Scientist: A binder at this site faces a mixed chemical problem: acidic side chains need polar partners, while nearby aromatic and aliphatic ones favor being covered. The target is a flavin reductase family protein from Halobacteria, and the binder is a nanobody.

The target sequence is: MVSGDDFRTTLGTFATGVTVVTFTLDGDDHALTVNSFTSLSLDPPLVLWNCDVDASSHDLLEKADNYAVNILTEDQEELSTRFAGQHHEMDDPFEGIDLFRSETGAPIFEDTLAYLDCTIDARHEGGDHTIFVGRVEDAAVQNPDEQPLIFFRGNYEELAE

The starting nanobody is: QVQLVESGGGVVQPGRSLRLSCAASGFTVNDYYMGWYRQAPGKQRELVASISAGSDRTYYADSVKGRFTISRDNSKNTMYLQMNSLKPEDTAVYYCAKHDWYGGSELKAVWGQGTQVTVSS

Backbone model:
Amino acid sequence: MVSGDDFRTTLGTFATGVTVVTFTLDGDDHALTVNSFTSLSLDPPLVLWNCDVDASSHDLLEKADNYAVNILTEDQEELSTRFAGQHHEMDDPFEGIDLFRSETGAPIFEDTLAYLDCTIDARHEGGDHTIFVGRVEDAAVQNPDEQPLIFFRGNYEELAE
Amino acid sequence: QVQLVESGGGVVQPGRSLRLSCAASGFTVNDYYMGWYRQAPGKQRELVASISAGSDRTYYADSVKGRFTISRDNSKNTMYLQMNSLKPEDTAVYYCAKHDWYGGSELKAVWGQGTQVTVSS
Repeated sequence: MVSGDDFRTTLGTFATGVTVVTFTLDGDDHALTVNSFTSLSLDPPLVLWNCDVDASSHDLLEKADNYAVNILTEDQEELSTRFAGQHHEMDDPFEGIDLFRSETGAPIFEDTLAYLDCTIDARHEGGDHTIFVGRVEDAAVQNPDEQPLIFFRGNYEELAE
Repeated sequence: QVQLVESGGGVVQPGRSLRLSCAASGFTVNDYYMGWYRQAPGKQRELVASISAGSDRTYYADSVKGRFTISRDNSKNTMYLQMNSLKPEDTAVYYCAKHDWYGGSELKAVWGQGTQVTVSS
């Protein structure tokens, strides 16, 4: 039996980027910080990420048609922590953030490393999480000279120069 | 059980210093990414400073860079925020946070109760 602490520690050795997943439902924009993002398929172009079934965003995502994946730069730790729980204590967590929209209507942050604009292609149960498969309708690297925000062993990190 | 208790807040004049403490129980402070946040009246909660798990790598919001210092004392299982050259704009309730990572899920935070800092003449 794997202990929760051993599982958490072991998973933490797999370094990831950091993303903010954004979506629109009924005219309101929503976001949450996620590091469970990964590629899935080249043809068709698919990605996925996992959302805790107990997250406040989960019930909204069950009704949503789209989302965007916003890949963060090394300078965007505050944006990551904002949507990692801080936003529940805020009246307007998007205040001061410049957004645009591409093919799906999902909000996209203007100043991130890159984005993927997705329609939700499938939802799959995975224990205490739901896998949200997205079909990529548009994608771009916005700041090709900037470095990514990294998550490793429970910490935000940076690539070495 | 996990608990975070902030202390060290108070009323001070501009230009003075305060040191906030975040005493932790139920976990080891050095094993987690920890942060200080603040919420001024009528404002939204904002990240002020953070410190990495297992090392002394730190982050500071631009508004406090050069004036505030985050640290921890592992022997006391306590995180600190040294606040120098305080300004009226620093008036807020200050919260410490333990951040936890779960593979495949969103990051989550556990908050303390907060401690009031008031900077006024």

How are replacements judged?

Colleague: Every structure here is computer-generated, and every effect on binding is predicted from those structures rather than measured. Each candidate is built on the best design so far and compared with it. Numbering runs sequentially along each chain, without an antibody scheme.

Scientist: What happens when the nanobody takes Ser52His and Arg57Met in its CDR2 loop, with Asp100Trp in CDR3?

Colleague: Computed binding goes down. Originally, Ser52 rests against target Asn155, Asp100 grazes target Arg8, and Arg57 makes a salt bridge to target Glu158 and a hydrogen bond to the backbone of target Tyr156. Methionine can make neither of arginine's bonds, but the candidate has no reliable placement, and no single replacement can be blamed.

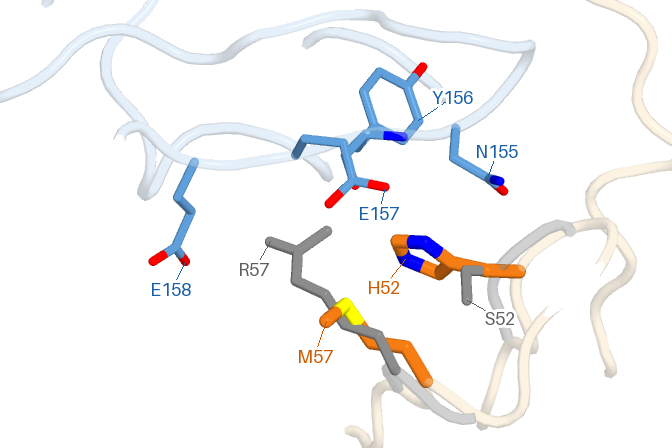
Arg57Met and Ser52His near target Asn155, Tyr156 and Glu158, with old side chains gray, new ones orange and target residues blue. These views use one predicted model apiece and draw its polar contacts as dashes; the text goes by what most predictions agree on, which may be fewer bonds.

Scientist: What about Tyr33Gln, Arg57Lys and Glu106Ile?

Colleague: That combination underperforms in silico. Tyr33 in CDR1 hydrogen-bonds to target Glu77 and lies against both it and Tyr156, while Glu106 in CDR3 touches target Leu32. Lysine keeps Arg57's charge, whereas glutamine gives up Tyr33's ring. The new arrangement is too uncertain to show which change matters.

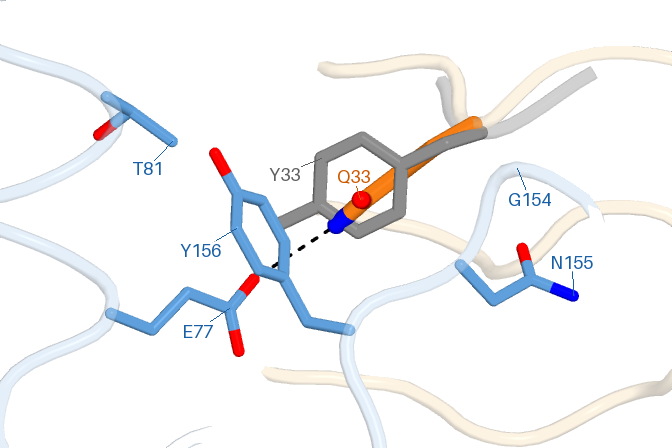
Tyr33Gln beside target Glu77, Asn155 and Tyr156.

Scientist: And Tyr59Trp alone, in CDR2?

Colleague: It is predicted to be harmless, without a gain. Tyrosine sits against target Glu77 and Glu78. Tryptophan only brushes them, and the binder's framework Leu47 loses contact with Glu78. The larger ring apparently adds nothing useful, so tyrosine stays.

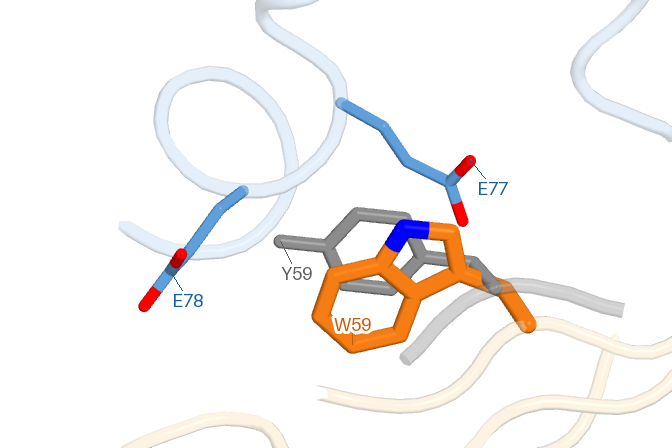
Tyr59Trp beside target Glu77 and Glu78.

Scientist: How does Gly104Ser in CDR3 fare?

Colleague: Computed binding is about unchanged. Glycine skims target Ser36, Asn50 and His129, and serine makes equally faint contact with target Thr33, Asp52 and His129. It is not kept.

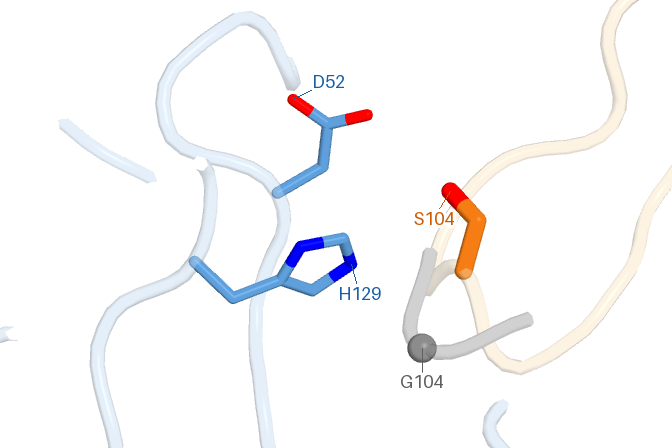
Gly104Ser near target Asp52 and His129, with the old binder laid onto the new pose.

Scientist: Tyr33 faces an acidic residue. What does Tyr33Lys do?

Colleague: It is predicted to weaken binding. Lysine could in principle pair with target Glu77, but no dependable pose emerges. It lacks the flat ring that meets target Glu77 and Tyr156, which may be the cost.

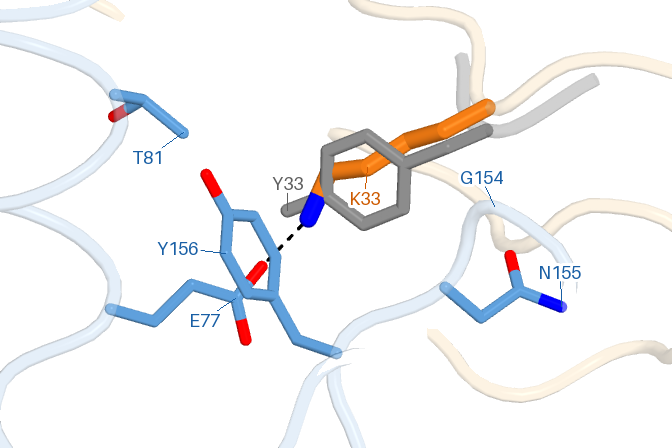
Tyr33Lys with target Glu77, Thr81 and Tyr156.

Scientist: And Tyr33Arg?

Colleague: The modelled interaction gets weaker here too, and the binder's position is uncertain. Arginine offers a flat, charged group that donates hydrogen bonds, yet that seems no substitute for tyrosine's ring and hydroxyl.

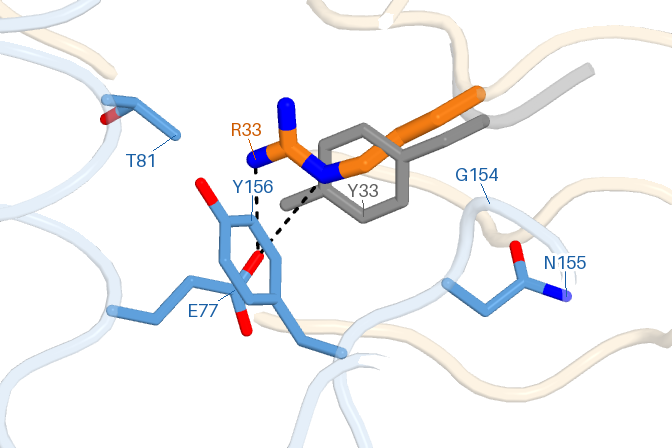
Tyr33Arg with target Glu77, Asn155 and Tyr156.

Scientist: What comes of combining Ser52Ala, Ser105Glu and Glu106Ile?

Colleague: The candidate performs about the same in silico and is not adopted. Ile106 trades target Leu32 for Val18, Thr33, Asn35 and Phe151. However, Ser105's contact with target His129 gives way to a glutamate near the like-charged target Asp52, and Ala52 hardly reaches target Asn155. Gains and losses may cancel.

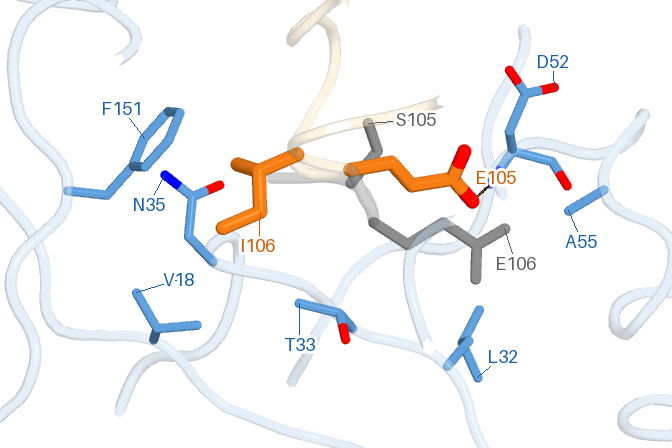
Glu106Ile and Ser105Glu near target Val18, Asp52 and Phe151, with the old binder laid onto the new pose.

Scientist: What about Leu107Ile in CDR3?

Colleague: It is predicted to be harmful. Leucine fits against target Ala84 and Phe151. Isoleucine is the same size but branches closer to the backbone, so shape probably matters here, although its own contacts cannot be assigned with confidence.

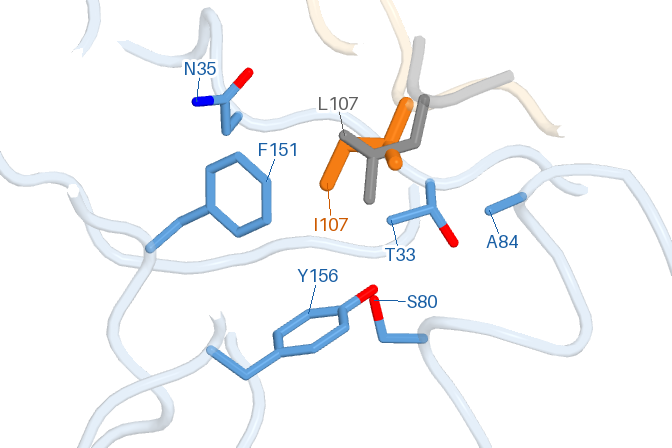
Leu107Ile among target Ala84, Phe151 and Tyr156.

Scientist: How does Tyr33Ser compare?

Colleague: Computed binding drops, with no trustworthy geometry to inspect. Serine keeps a hydroxyl but loses the ring and its reach toward target Glu77 and Tyr156. Together, the variants here suggest that polarity alone is insufficient.

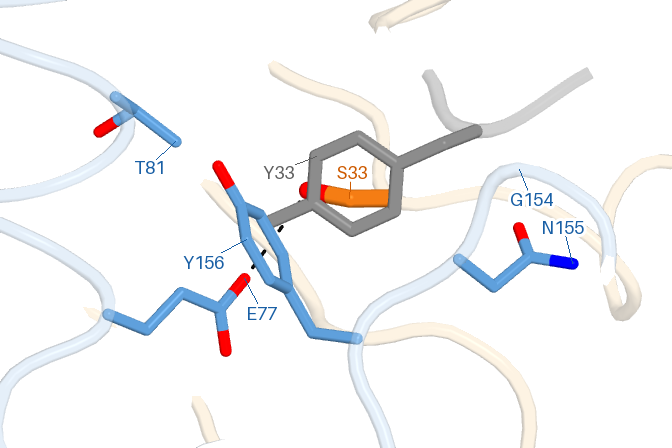
Tyr33Ser near target Glu77, Thr81 and Tyr156.

Scientist: And Ser105Glu with Leu107Phe and Lys108Phe?

Colleague: This underperforms in silico, so the starting nanobody remains the best design so far. The replacements remove Lys108's salt bridge to target Asp52, add a negative charge where Ser105 met target His129, and enlarge Leu107. Any of these could hurt, and the pose is too doubtful to separate them.

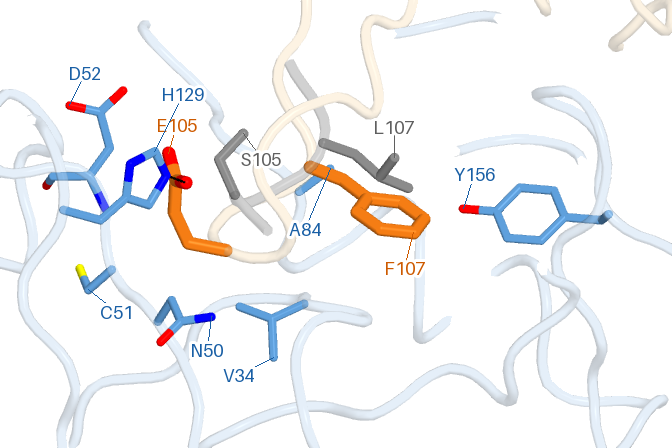
Leu107Phe and Ser105Glu with target Asp52, Ala84 and His129.

Scientist: What do Ser52Ala, His99Val and Gly104Ile do together?

Colleague: Computed binding goes up sharply, and all three are carried forward. In CDR3, His99 had no stable contact, whereas Val99 lies against target Tyr156. Ile104 reaches target Leu11, where glycine had only glancing contacts elsewhere. Ala52 loosens the contact with target Asn155.

The binder also shifts. Its framework Tyr37 leaves target Gln86 to hydrogen-bond with Glu77 and touch Glu78, while its Gln44 lets go of target Met90 and the Asp92 backbone. Covering hydrophobic surface plausibly helps, but no replacement can be credited alone.

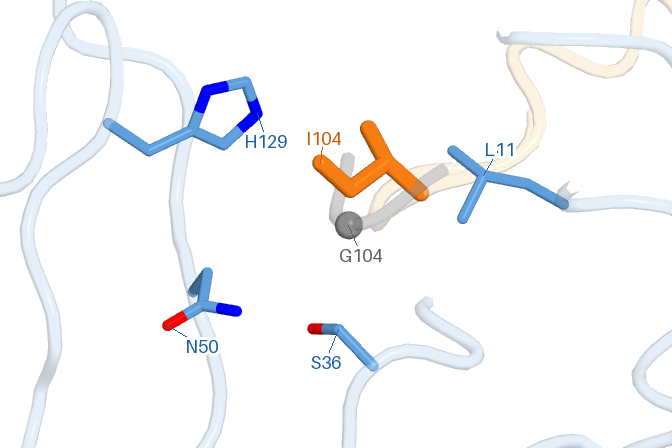
Gly104Ile with target Leu11, Ser36, Asn50 and His129.

Scientist: On that design, what does Tyr102Ser in CDR3 do?

Colleague: It is predicted to strengthen binding, and it is kept. Both residues only graze target Arg8, so the benefit looks indirect. Binder Trp101 gains packing and a hydrogen bond with target Asn35, and binder Ile104 now meets target His129. Removing a bulky, little-used ring may let the loop settle.

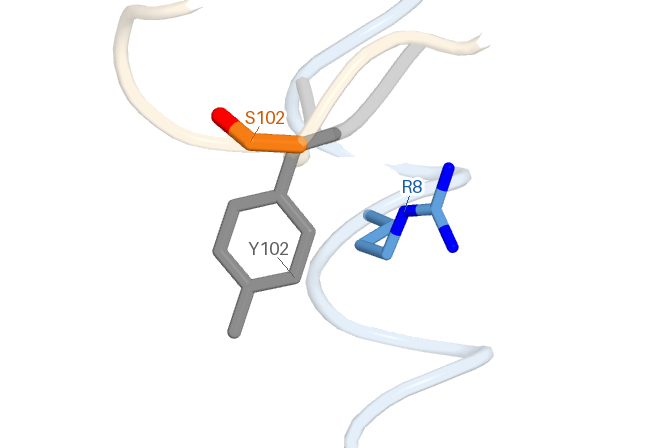
Tyr102Ser beside target Arg8.

Scientist: And Val110Gln, at the end of CDR3?

Colleague: The modelled interaction gets stronger, making this the best design so far. Neither residue holds a steady target contact. Next door, binder Ala109 switches its backbone hydrogen bond from target Gly85 to Ala84, but that does not clearly explain the gain.

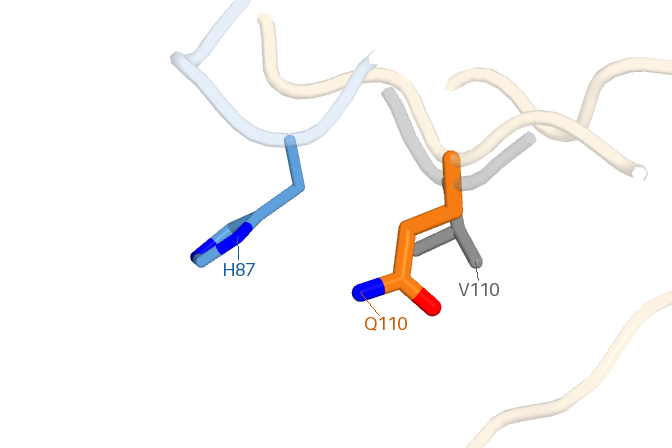
Val110Gln with target His87.

Scientist: What is the effect of Ser105Leu?

Colleague: Computed binding goes down steeply. In the current pose, Ser105 hydrogen-bonds to target Ser36 and the Asn50 backbone, while its own backbone pairs with that of target Asn35. Leucine has no hydroxyl; it leans on target His129, and its backbone bonds to Ser36 instead. Binder Trp101 also loses target Asn35. This polar spot seems to suit a small hydrogen-bonding side chain.

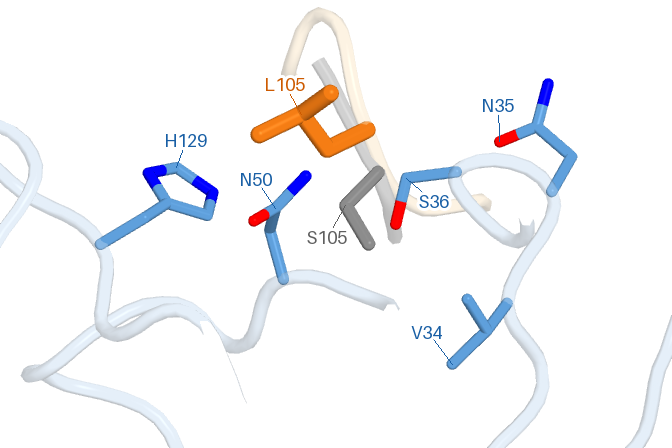
Ser105Leu among target Asn35, Ser36, Asn50 and His129.

Scientist: How about Gly103Gln, in the same loop?

Colleague: It is predicted to be very harmful. Glycine lightly touches target Arg8 and Leu11, and glutamine merely brushes target Asp52. Neighboring binder residues gain some packing, but Trp101 again loses its hold on target Asn35. Glycine may permit a loop shape that glutamine disturbs.

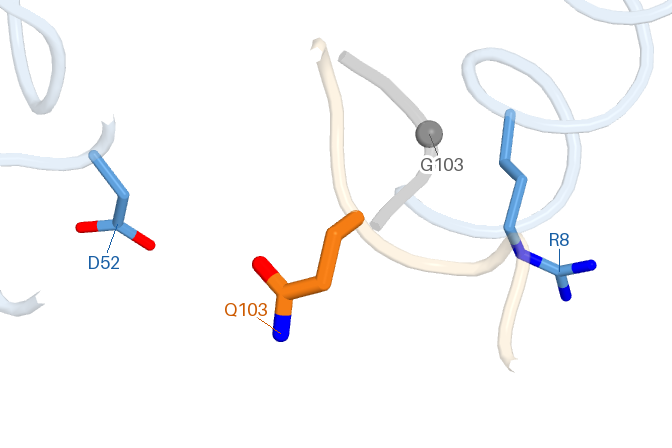
Gly103Gln with target Arg8 and Asp52.

Scientist: What happens with Ala53Leu, Tyr59Leu and Ser105Val?

Colleague: The candidate underperforms by a wide margin in silico. Leu53 keeps alanine's backbone bond to target Asn155 and adds packing there and on Gly154, while position 59 stays peripheral. Val105 touches target Ser36, Asn50 and His129 but loses serine's hydrogen bonds. That echoes Ser105Leu, though valine's share of the loss is not isolated.

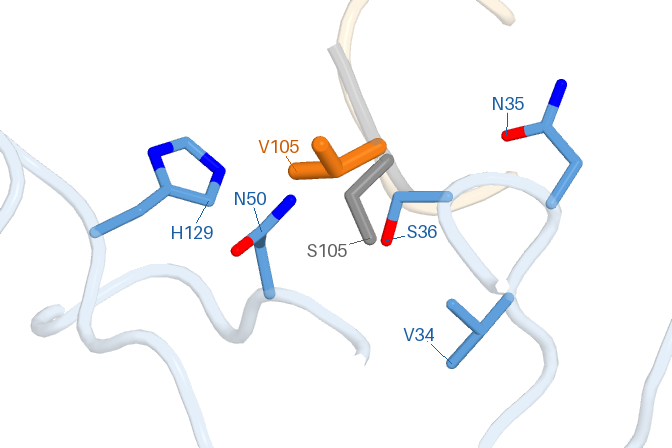
Ser105Val among target Ser36, Asn50 and His129.

Scientist: And Ala109Gly in CDR3?

Colleague: The modelled interaction gets much weaker. The backbone bond to target Ala84 survives, but the binder's framework loses contacts: Tyr37 with target Thr81, and Gln44 with target Arg82 and the Glu95 backbone. Glycine's extra flexibility may unsettle the base of the loop and the framework beside it.

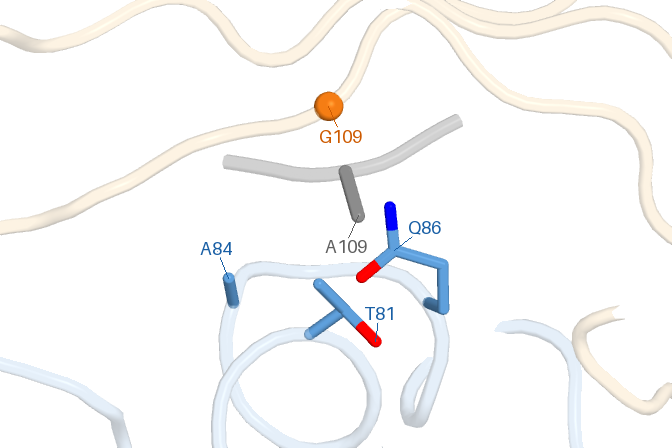
Ala109Gly near target Thr81, Ala84 and Gln86.

Scientist: What does Glu106Ile do by itself on this design?

Colleague: It is predicted to weaken binding greatly. Despite lying near the like-charged target Asp52, Glu106 hydrogen-bonds to that residue's backbone and to target His129. Isoleucine exchanges those bonds for contact with target Val34, and binder Ser105's bonds rearrange. The same replacement appeared in a neutral combination before the pose shifted, when glutamate only touched target Leu32, so its cost probably depends on the pose and its neighbors.

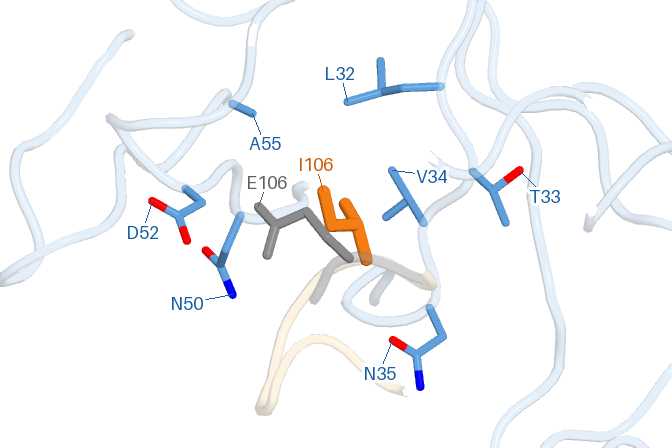
Glu106Ile with target Thr33, Val34 and Asp52.

Scientist: Which design comes out best overall?

Colleague: The one carrying Ser52Ala, His99Val, Tyr102Ser, Gly104Ile and Val110Gln. It far outperforms the start in silico, and its interface is predicted with confidence.

Its sequence is: QVQLVESGGGVVQPGRSLRLSCAASGFTVNDYYMGWYRQAPGKQRELVASIAAGSDRTYYADSVKGRFTISRDNSKNTMYLQMNSLKPEDTAVYYCAKVDWSGISELKAQWGQGTQVTVSS

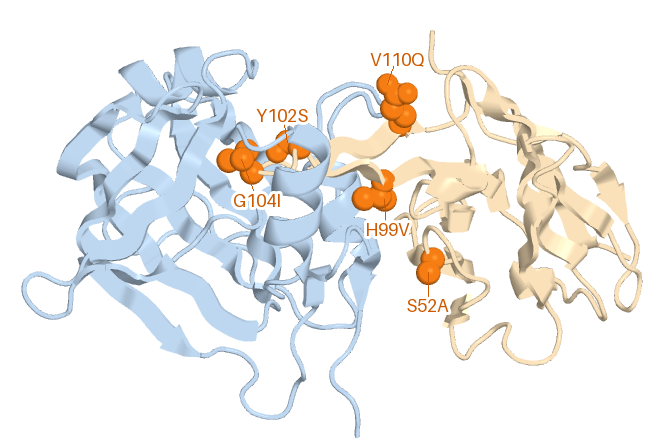
The whole final complex, with the target pale blue, the binder pale orange and side chains that differ from the start as orange spheres.

Scientist: So what does this target want from a binder?

Colleague: The predictions favor a CDR3 that combines hydrophobic cover with well-placed hydrogen bonds. For cover, binder Val99 meets target Tyr156, Trp101 meets target Leu11 and Phe151, Ile104 meets target Phe7 and His129, and Leu107 meets target Phe151 and Tyr156. For hydrogen bonds, they favor Trp101 reaching target Asn35, a small Ser105 by target Ser36 and Asn50, and Glu106 reaching target His129 and the Asp52 backbone.

Outside that loop, they favor tyrosine at binder position 33, offering a ring and a hydroxyl to target Glu77. Framework Tyr37 and Gln44 add polar contacts in the model, though neither is varied, and binder Arg57 pairs with target Glu157.

They argue against trading Tyr33 for a basic or small polar residue, changing Leu107's branching, or making positions 105 and 106 hydrophobic in this pose. They also favor keeping Gly103 and Ala109, which appear to matter through the shape of the loop.